# Comparing antibody variants against Complexin-2

Complexin-2 is a small protein that helps regulate vesicle fusion. The site considered here was a largely helical surface, where leucine and methionine side chains sat among acidic residues, bordered by loops.

Target sequence: MSNVRFDELELMLMAMFEQPTLKETIQMLTEVQPLVAEDAEMAALVQQTIPKMQQLNEQQFKGLELEWYRPEETEGKNVK

Starting antibody Fv: VH: QITLKESGPTLVKPTQTLTLTCTFSGFSRSTTLTVDSWIRQPPGKALEWLASIYWDDNKGYNPSLKSRLTVTKDTSKNQVVLTMTNMDPVDTATYYCARLTLGNSEYWGQGTLVTVSS VL: DIQMTQSPSSLSTSVGDRVTITCRASQDIRYYLAWYQQKPGKAPKLLIYDADTLQSGVASRFSGSGSGTDFTFTISSLQPEDVATYFCQQTRRYPRTFGQGTKLEIK

Predicted complex (target, then binder):
């Protein structure tokens, strides 16, 4: 069983660019890829994260609960 | 050699504001994706996460500390600063800074004991 | 907040023995669980992340297992240098929370 795991930086990346669906989020990261080419670490993070996301289905994607990885942007300063 | 060093006062009086600085050394200039955190440990007790600051300047705070905390980053000095207001004797602890980098590499400072007493 | 409960709180055993420490989360944290070693006067050292992944440079006698709410940390053959306090930490939710620790000693 392909049970793909994501580390904290990968989850933060996905949360930063999250769209309503897995497919749209993958598309967004794909569009970001050339924009971050000059940052070696960000380019590597995007490059490693996209193939891992392609192993998911939508249910598994929703199960990541990415809102917990961007509390400042989602809930402002007061996370509760 | 990679090191993190906490610096600041070791003794503060109740109600005073604590300012601690973490200075990072030995990281490559290509290290851009970081999560820097402050964690404290009261004597003989569990570690308690205080705050984190991300490479994009996004921040998270422990909600139990009700806006007593501010974390900032000065990339030009390789420093992260924690400010904690209205110190109380229960805040006596060893304060650590830590950094998470790509590949799940994690680095900790040696810690600094801060005693809050009259 | 997710509470982390470790068992036992302390443990005394012999060199060469198998050591088992458990950690229970108050809610499902999937595999987002780390194990740390802390020696007196030192900062914690990450040994295991994602429940079962050994950190680079960490001895293979250390291992972890579990998912969901119940997790186990194991030292396959205790060495003298393993005398320390061991903590679990959940990384599923903010605030990040730690177990109270297990103090490991040699008889």
């Amino acid at each position: 069983m392909s049970n793909v795991r994501f580390d904290e930086l990968e989850l933060m990346l996905m949360a930063m660019f999250e769209q309503p669906t897995l497919k749209e989020t993958i598309q967004m990261l794909t569009e970001v890829q050339p924009l971050v080419a000059e940052d070696a670490e960000m380019a590597a993070l995007v490059q490693q994260t996209i193939p891992k996301m392609q192993q998911l289905n939508e249910q598994q994607f929703k199960g990541l609960e990415l809102e917990w990885y961007r509390p400042e942007e989602t809930e402002g300063k007061n996370v509760k | 050699q990679i090191t993190l060093k906490e610096s600041g006062p070791t003794l503060v009086k109740p109600t005073q504001t604590l300012t601690l600085t973490c200075t990072f050394s030995g990281f490559s200039r290509s290290t851009t994706l970081t999560v820097d955190s402050w964690i404290r440990q009261p004597p003989g007790k569990a570690l308690e996460w205080l705050a984190s600051i991300y490479w994009d300047d996004n921040k998270g705070y422990n909600p139990s500390l009700k806006s007593r905390l501010t974390v900032t980053k000065d990339t030009s000095k390789n420093q992260v600063v924690l400010t904690m207001t209205n110190m109380d004797p229960v805040d006596t602890a060893t304060y650590y800074c830590a950094r998470l980098t790509l590949g799940n590499s994690e680095y900790w400072g040696q810690g600094t004991l801060v005693t809050v007493s009259s | 907040d997710i509470q982390m409960t470790q068992s036992p709180s302390s443990l005394s055993t012999s060199v060469g023995d198998r050591v088992t420490i458990t950690c229970r989360a108050s809610q499902d944290i999937r595999y987002y669980l780390a194990w740390y070693q802390q020696k007196p006067g030192k900062a914690p050292k990450l040994l295991i992340y994602d429940a079962d992944t050994l950190q680079s440079g960490v001895a293979s006698r250390f291992s972890g297992s579990g998912s969901g709410t119940d997790f186990t940390f194991t030292i396959s053959s205790l060495q003298p240098e393993d005398v320390a306090t061991y903590f679990c930490q959940q990384t599923r939710r903010y605030p990040r929370t730690f177990g109270q620790g297990t103090k490991l000693e040699i008889k």

All structures and binding effects described here were computed, and it would take experiments to confirm them. Numbering runs sequentially along each chain. Antibody residues carry a VH or VL label, and unlabelled residues belong to the target.

In the starting model, VH covered the hydrophobic patch of Leu9, Met12, Met16, Met42 and Leu45, while VL formed salt bridges with Arg5, Glu8 and Glu65. Each variant made one swap in the best design so far, the incumbent, and was compared with it.

1. VH Gly60 to Phe changed a CDR-H2 residue that had no lasting contact with the target. The variant scored above the start and became the incumbent. The new ring lay against Tyr69, Arg70 and Pro71, and VH Thr32 also settled against Asp39. A large hydrophobic side chain probably covered surface that glycine could not reach.

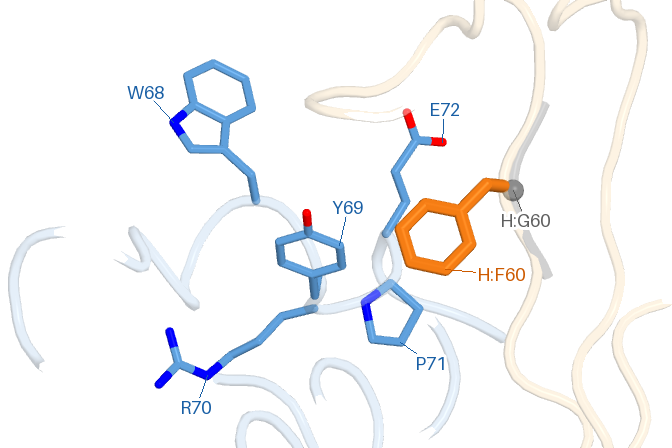
VH Gly60 to Phe beside Tyr69, Arg70 and Pro71, with the old residue in gray, the new side chain in orange and target residues in blue. Only one of the repeated predictions is pictured each time, with dashes for its possible hydrogen bonds; the text counts only contacts that most of the models share.

2. VL Tyr32 to Phe removed the hydroxyl from a CDR-L1 ring that rested on Leu11. The variant ranked about level with the incumbent, so tyrosine stayed. Phenylalanine met Leu11 too, suggesting that the hydroxyl added little.

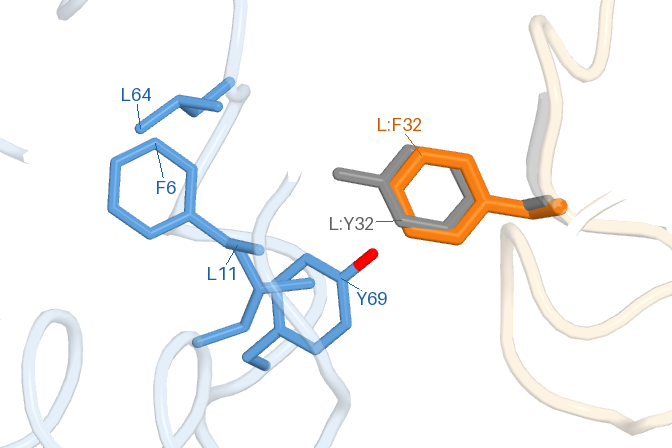
VL Tyr32 to Phe, with Phe6 and Leu11 of the target.

3. VL Thr53 to Ser trimmed a CDR-L2 residue that only grazed Arg5. Predicted binding hardly moved, and the swap was not kept. Serine brushed Arg5 just as lightly, so the missing methyl group apparently had little to do.

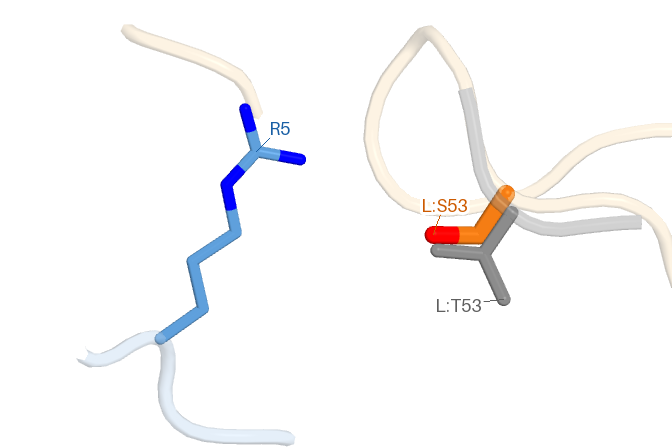
VL Thr53 to Ser near the target's Arg5.

4. VH Leu33 to Arg put a charge in CDR-H1, where leucine had nestled against Glu41, Met42 and Leu45 and hydrogen-bonded to Glu41 through its backbone. The swap was predicted to diminish binding and was dropped. Arginine kept the Glu41 and Met42 contacts and formed a salt bridge with Asp39, but it lost Leu45, and VH Thr32 no longer packed against Asp39. The new charge pair seemingly could not repay the lost packing.

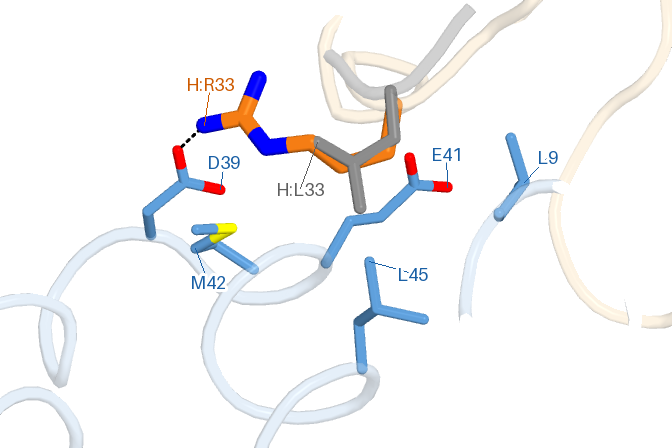
VH Leu33 to Arg among Asp39, Glu41, Met42 and Leu45.

5. VH Phe60 to Ile replaced the ring lying on Tyr69, Arg70 and Pro71 with a branched side chain. The two designs scored about alike, and phenylalanine remained. Isoleucine touched Tyr69 and Pro71 but not Arg70, while VL Tyr94 picked up Tyr69. Hydrophobic bulk here seemed to matter more than an aromatic ring.

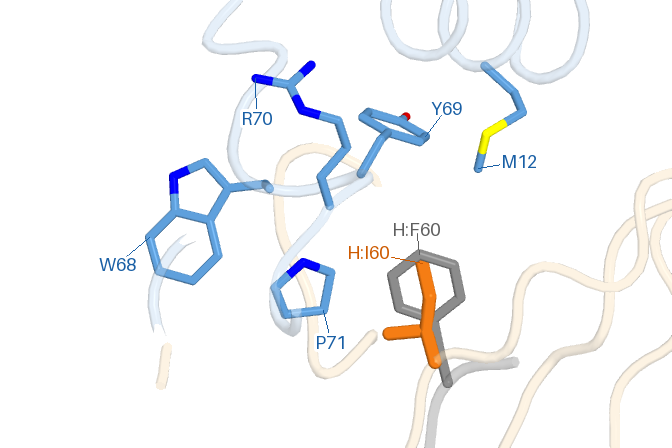
VH Phe60 to Ile, with Tyr69, Arg70 and Pro71.

6. VH Lys59 to Val altered a CDR-H2 residue in faint contact with Pro71 and Glu72. The ranking was essentially unchanged, leaving the incumbent in place. Valine only skimmed Pro71, and the lysine's charge had probably gained little from the nearby glutamate.

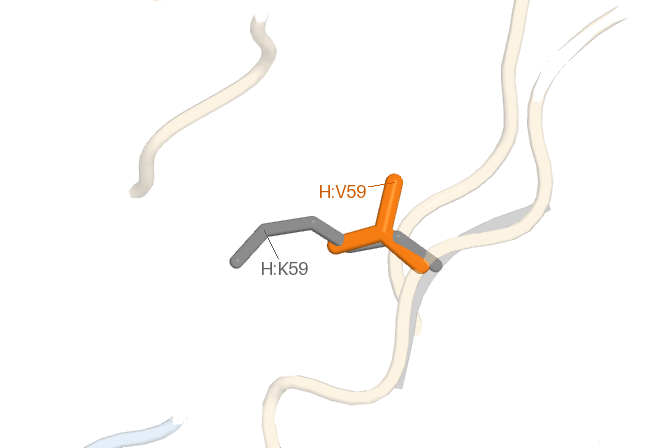
VH Lys59 to Val, with no target residue close enough to be drawn.

7. VL Arg30 to Asn shortened a CDR-L1 side chain that just reached Gly63 and Leu64. This variant ranked alongside the incumbent and was set aside. Asparagine made no persistent contact, suggesting that those glancing touches were dispensable.

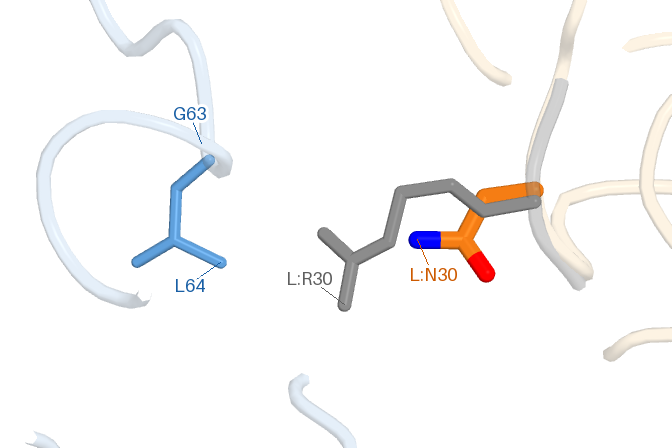
VL Arg30 to Asn near Gly63 and Leu64.

8. VL Arg92 to Leu changed a well-connected CDR-L3 residue. The arginine had packed against and salt-bridged Glu65, hydrogen-bonded to the backbones of Gly63 and Leu64, and bonded to Tyr69 through its own backbone. Expected binding was about the same, and arginine was retained. Leucine preserved only the bond to Tyr69, while VL Arg30 gained one to the Gly63 backbone, which may have partly compensated.

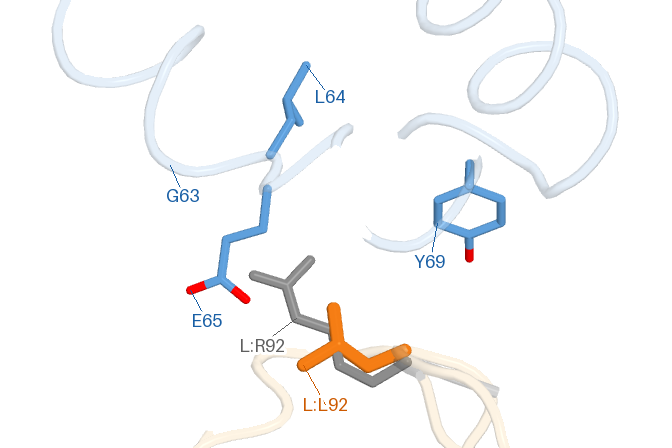
VL Arg92 to Leu, with Gly63, Leu64, Glu65 and Tyr69.

9. VL Arg92 to Asn placed a small polar group where arginine had engaged Gly63, Leu64, Glu65 and Tyr69. It scored on a par with the incumbent, which stayed. Again only the backbone bond to Tyr69 survived, while VL Arg30 bonded to the backbone of Gly63 and VL Tyr32 to that of Phe6. The arginine's polar contacts perhaps brought little net benefit, as often happens when water competes for the same partners.

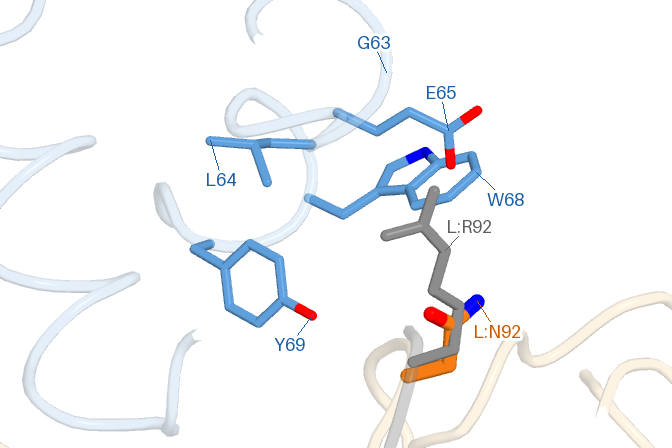
VL Arg92 to Asn beside Gly63, Leu64, Glu65 and Tyr69.

10. VH Leu33 to Val shortened the side chain that sat against Glu41, Met42 and Leu45. The variant was expected to be a stronger binder and took over as incumbent. Valine kept Glu41 and Met42, along with the backbone hydrogen bond, and traded Leu45 for Leu9. VH Trp55 took up Leu45, VH Val35 reached Leu9, and the backbone of VH Lys66 bonded to Lys77. The smaller residue may have let its neighbours fit the hydrophobic patch more closely.

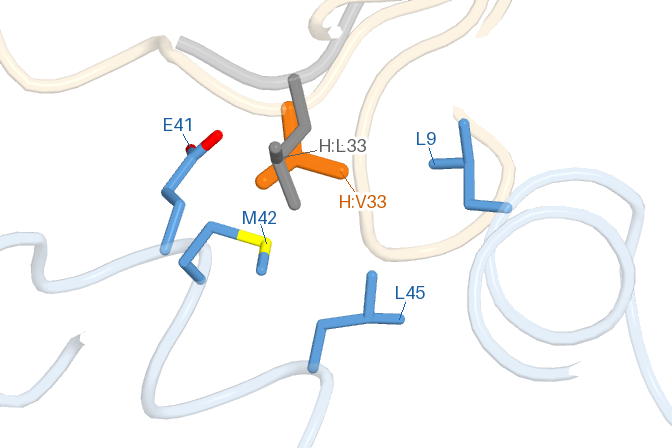
VH Leu33 to Val among Leu9, Glu41, Met42 and Leu45.

11. VH Asp56 to Asn neutralized a CDR-H2 residue that leaned on Met16. Predicted to boost binding, the swap was carried forward. Asparagine touched both Met12 and Met16, VH Tyr54 gained Leu9 and Tyr69, and VH Val35 gained Glu8. Meanwhile VH Leu102 lost Leu9, and VH Lys66 and VH Leu69 lost backbone bonds to Lys77. A neutral amide was probably easier than a carboxylate to bury against methionines.

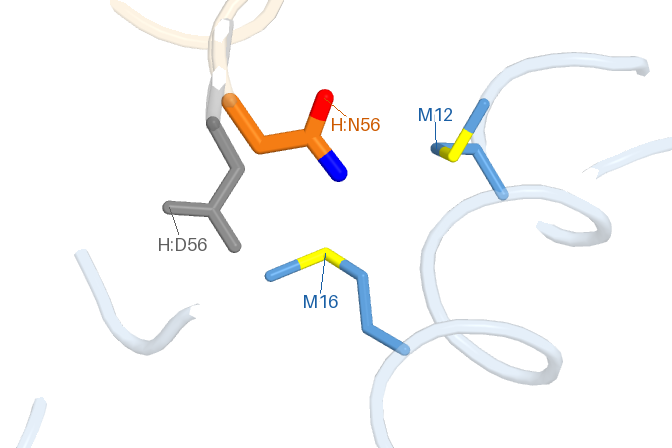
VH Asp56 to Asn, with Met12 and Met16.

12. VL Arg30 to Val replaced the arginine at the fringe of Gly63 and Leu64 with a short hydrophobic residue. The variant ranked about even and was not adopted. Valine had no stable hold on the target, though VL Arg92 regained its bonds to the Gly63 and Leu64 backbones and its packing against Glu65. Those contacts again appeared to count for little.

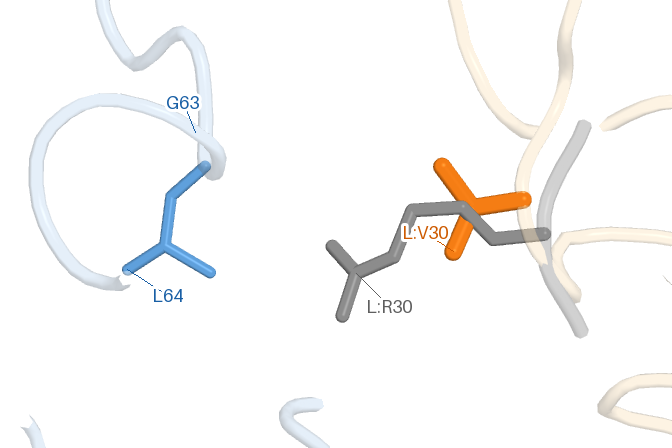
VL Arg30 to Val near Gly63 and Leu64.

13. VH Thr31 to Ile enlarged a CDR-H1 residue that scarcely met Glu41. Computed binding held steady, so threonine stayed. Isoleucine packed against Glu41, VH Leu102 recovered Leu9, and VL Arg92 bonded to the Gly63 backbone. The contacts did not explain why these additions brought no gain.

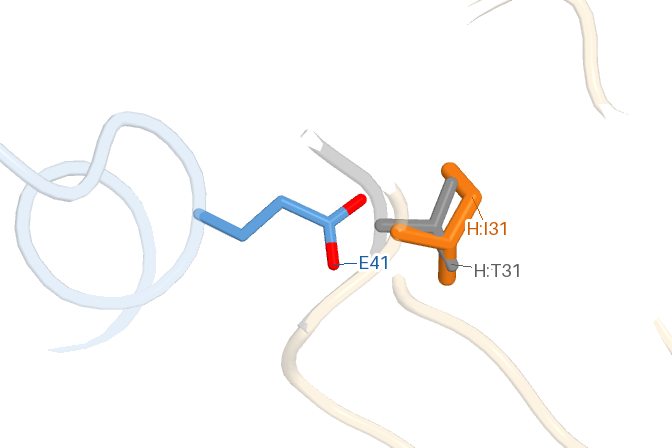
VH Thr31 to Ile beside Glu41.

14. VH Val33 to Tyr introduced a large ring where valine had touched Leu9, Glu41 and Met42. It scored below the incumbent, and valine was kept. Tyrosine held on to Glu41 and Met42 but lost Leu9, and it took over the packing and hydrogen bond to Asp39 from VH Thr32. VH Val35 lost Glu8, although new hydrogen bonds formed elsewhere to Glu8 and Glu41. As with arginine, a long side chain probably disturbed the loop's fit.

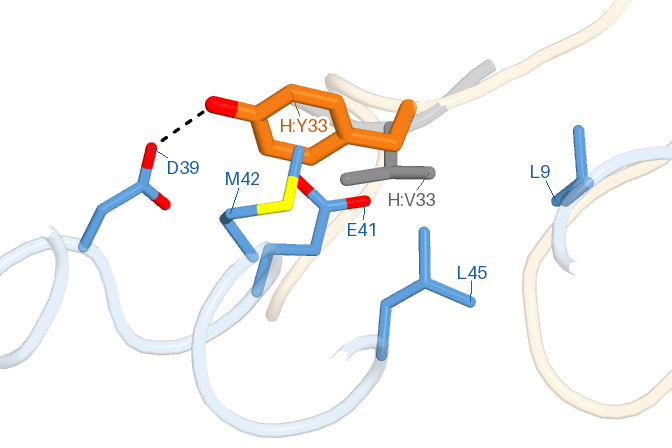
VH Val33 to Tyr among Leu9, Asp39, Glu41 and Met42.

15. VH Leu102 to Ile reshaped a CDR-H3 side chain lying against Glu41 and Leu45. The result was a near tie, and the incumbent stood. Isoleucine retained only Glu41, so this position's contact with Leu45 was apparently not essential.

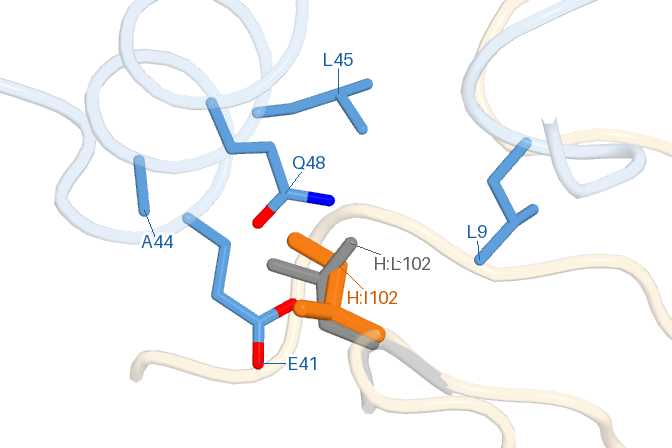
VH Leu102 to Ile, with Glu41, Ala44 and Leu45.

16. VH Asn58 to Tyr added bulk to a CDR-H2 residue that touched Met12 and Pro71. The variant ranked much like the incumbent and was not kept. Tyrosine preserved both contacts and added Arg70, which VH Phe60 already reached, perhaps leaving little to gain.

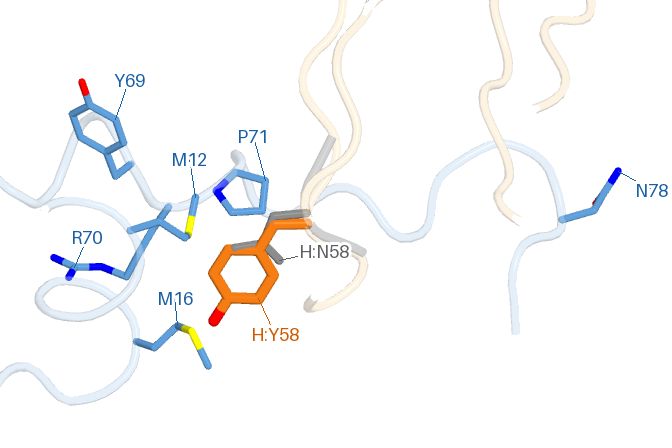
VH Asn58 to Tyr beside Met12, Arg70 and Pro71.

The best design overall was variant 11, which combined VH Gly60 to Phe, VH Leu33 to Val and VH Asp56 to Asn. It ranked far higher than the start, and its interface was predicted with confidence.

Final sequence: VH: QITLKESGPTLVKPTQTLTLTCTFSGFSRSTTVTVDSWIRQPPGKALEWLASIYWNDNKFYNPSLKSRLTVTKDTSKNQVVLTMTNMDPVDTATYYCARLTLGNSEYWGQGTLVTVSS VL: DIQMTQSPSSLSTSVGDRVTITCRASQDIRYYLAWYQQKPGKAPKLLIYDADTLQSGVASRFSGSGSGTDFTFTISSLQPEDVATYFCQQTRRYPRTFGQGTKLEIK

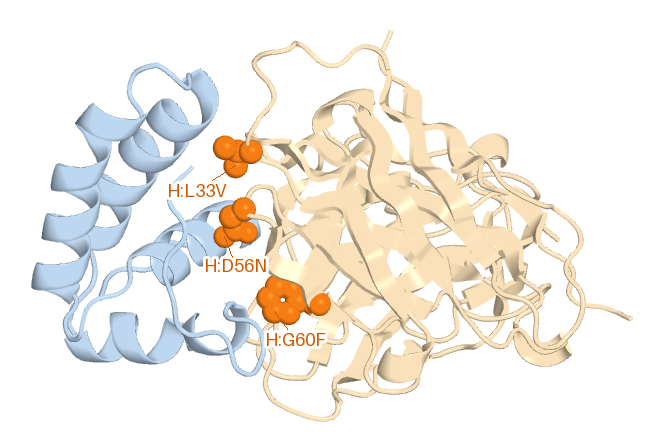
The whole final complex, with the target in pale blue, the antibody in pale orange and the side chains that differ from the start as orange spheres.

The predictions favored a close, uncharged fit over this target's leucines and methionines. That meant a compact hydrophobic residue at VH position 33 against Leu9, Glu41 and Met42, and a neutral amide at VH position 56 against Met12 and Met16. At VH position 60 they favored hydrophobic bulk against Tyr69 and Pro71, with phenylalanine and isoleucine serving about equally well.

In the final model, the rings of VH Tyr54 and VH Trp55 also covered the hydrophobic patch, while VL Asp52, VL Arg93 and VL Arg96 paired with Arg5, Glu65 and Glu8, respectively. None of these was varied, so their individual worth remained untested. Swaps at the fringe changed little, as did removing the salt bridge from VL Arg92. The choices to avoid, by these predictions, were glycine at VH position 60, aspartate at VH position 56, and a long side chain such as arginine or tyrosine at VH position 33, even when it offered a new polar contact with Asp39.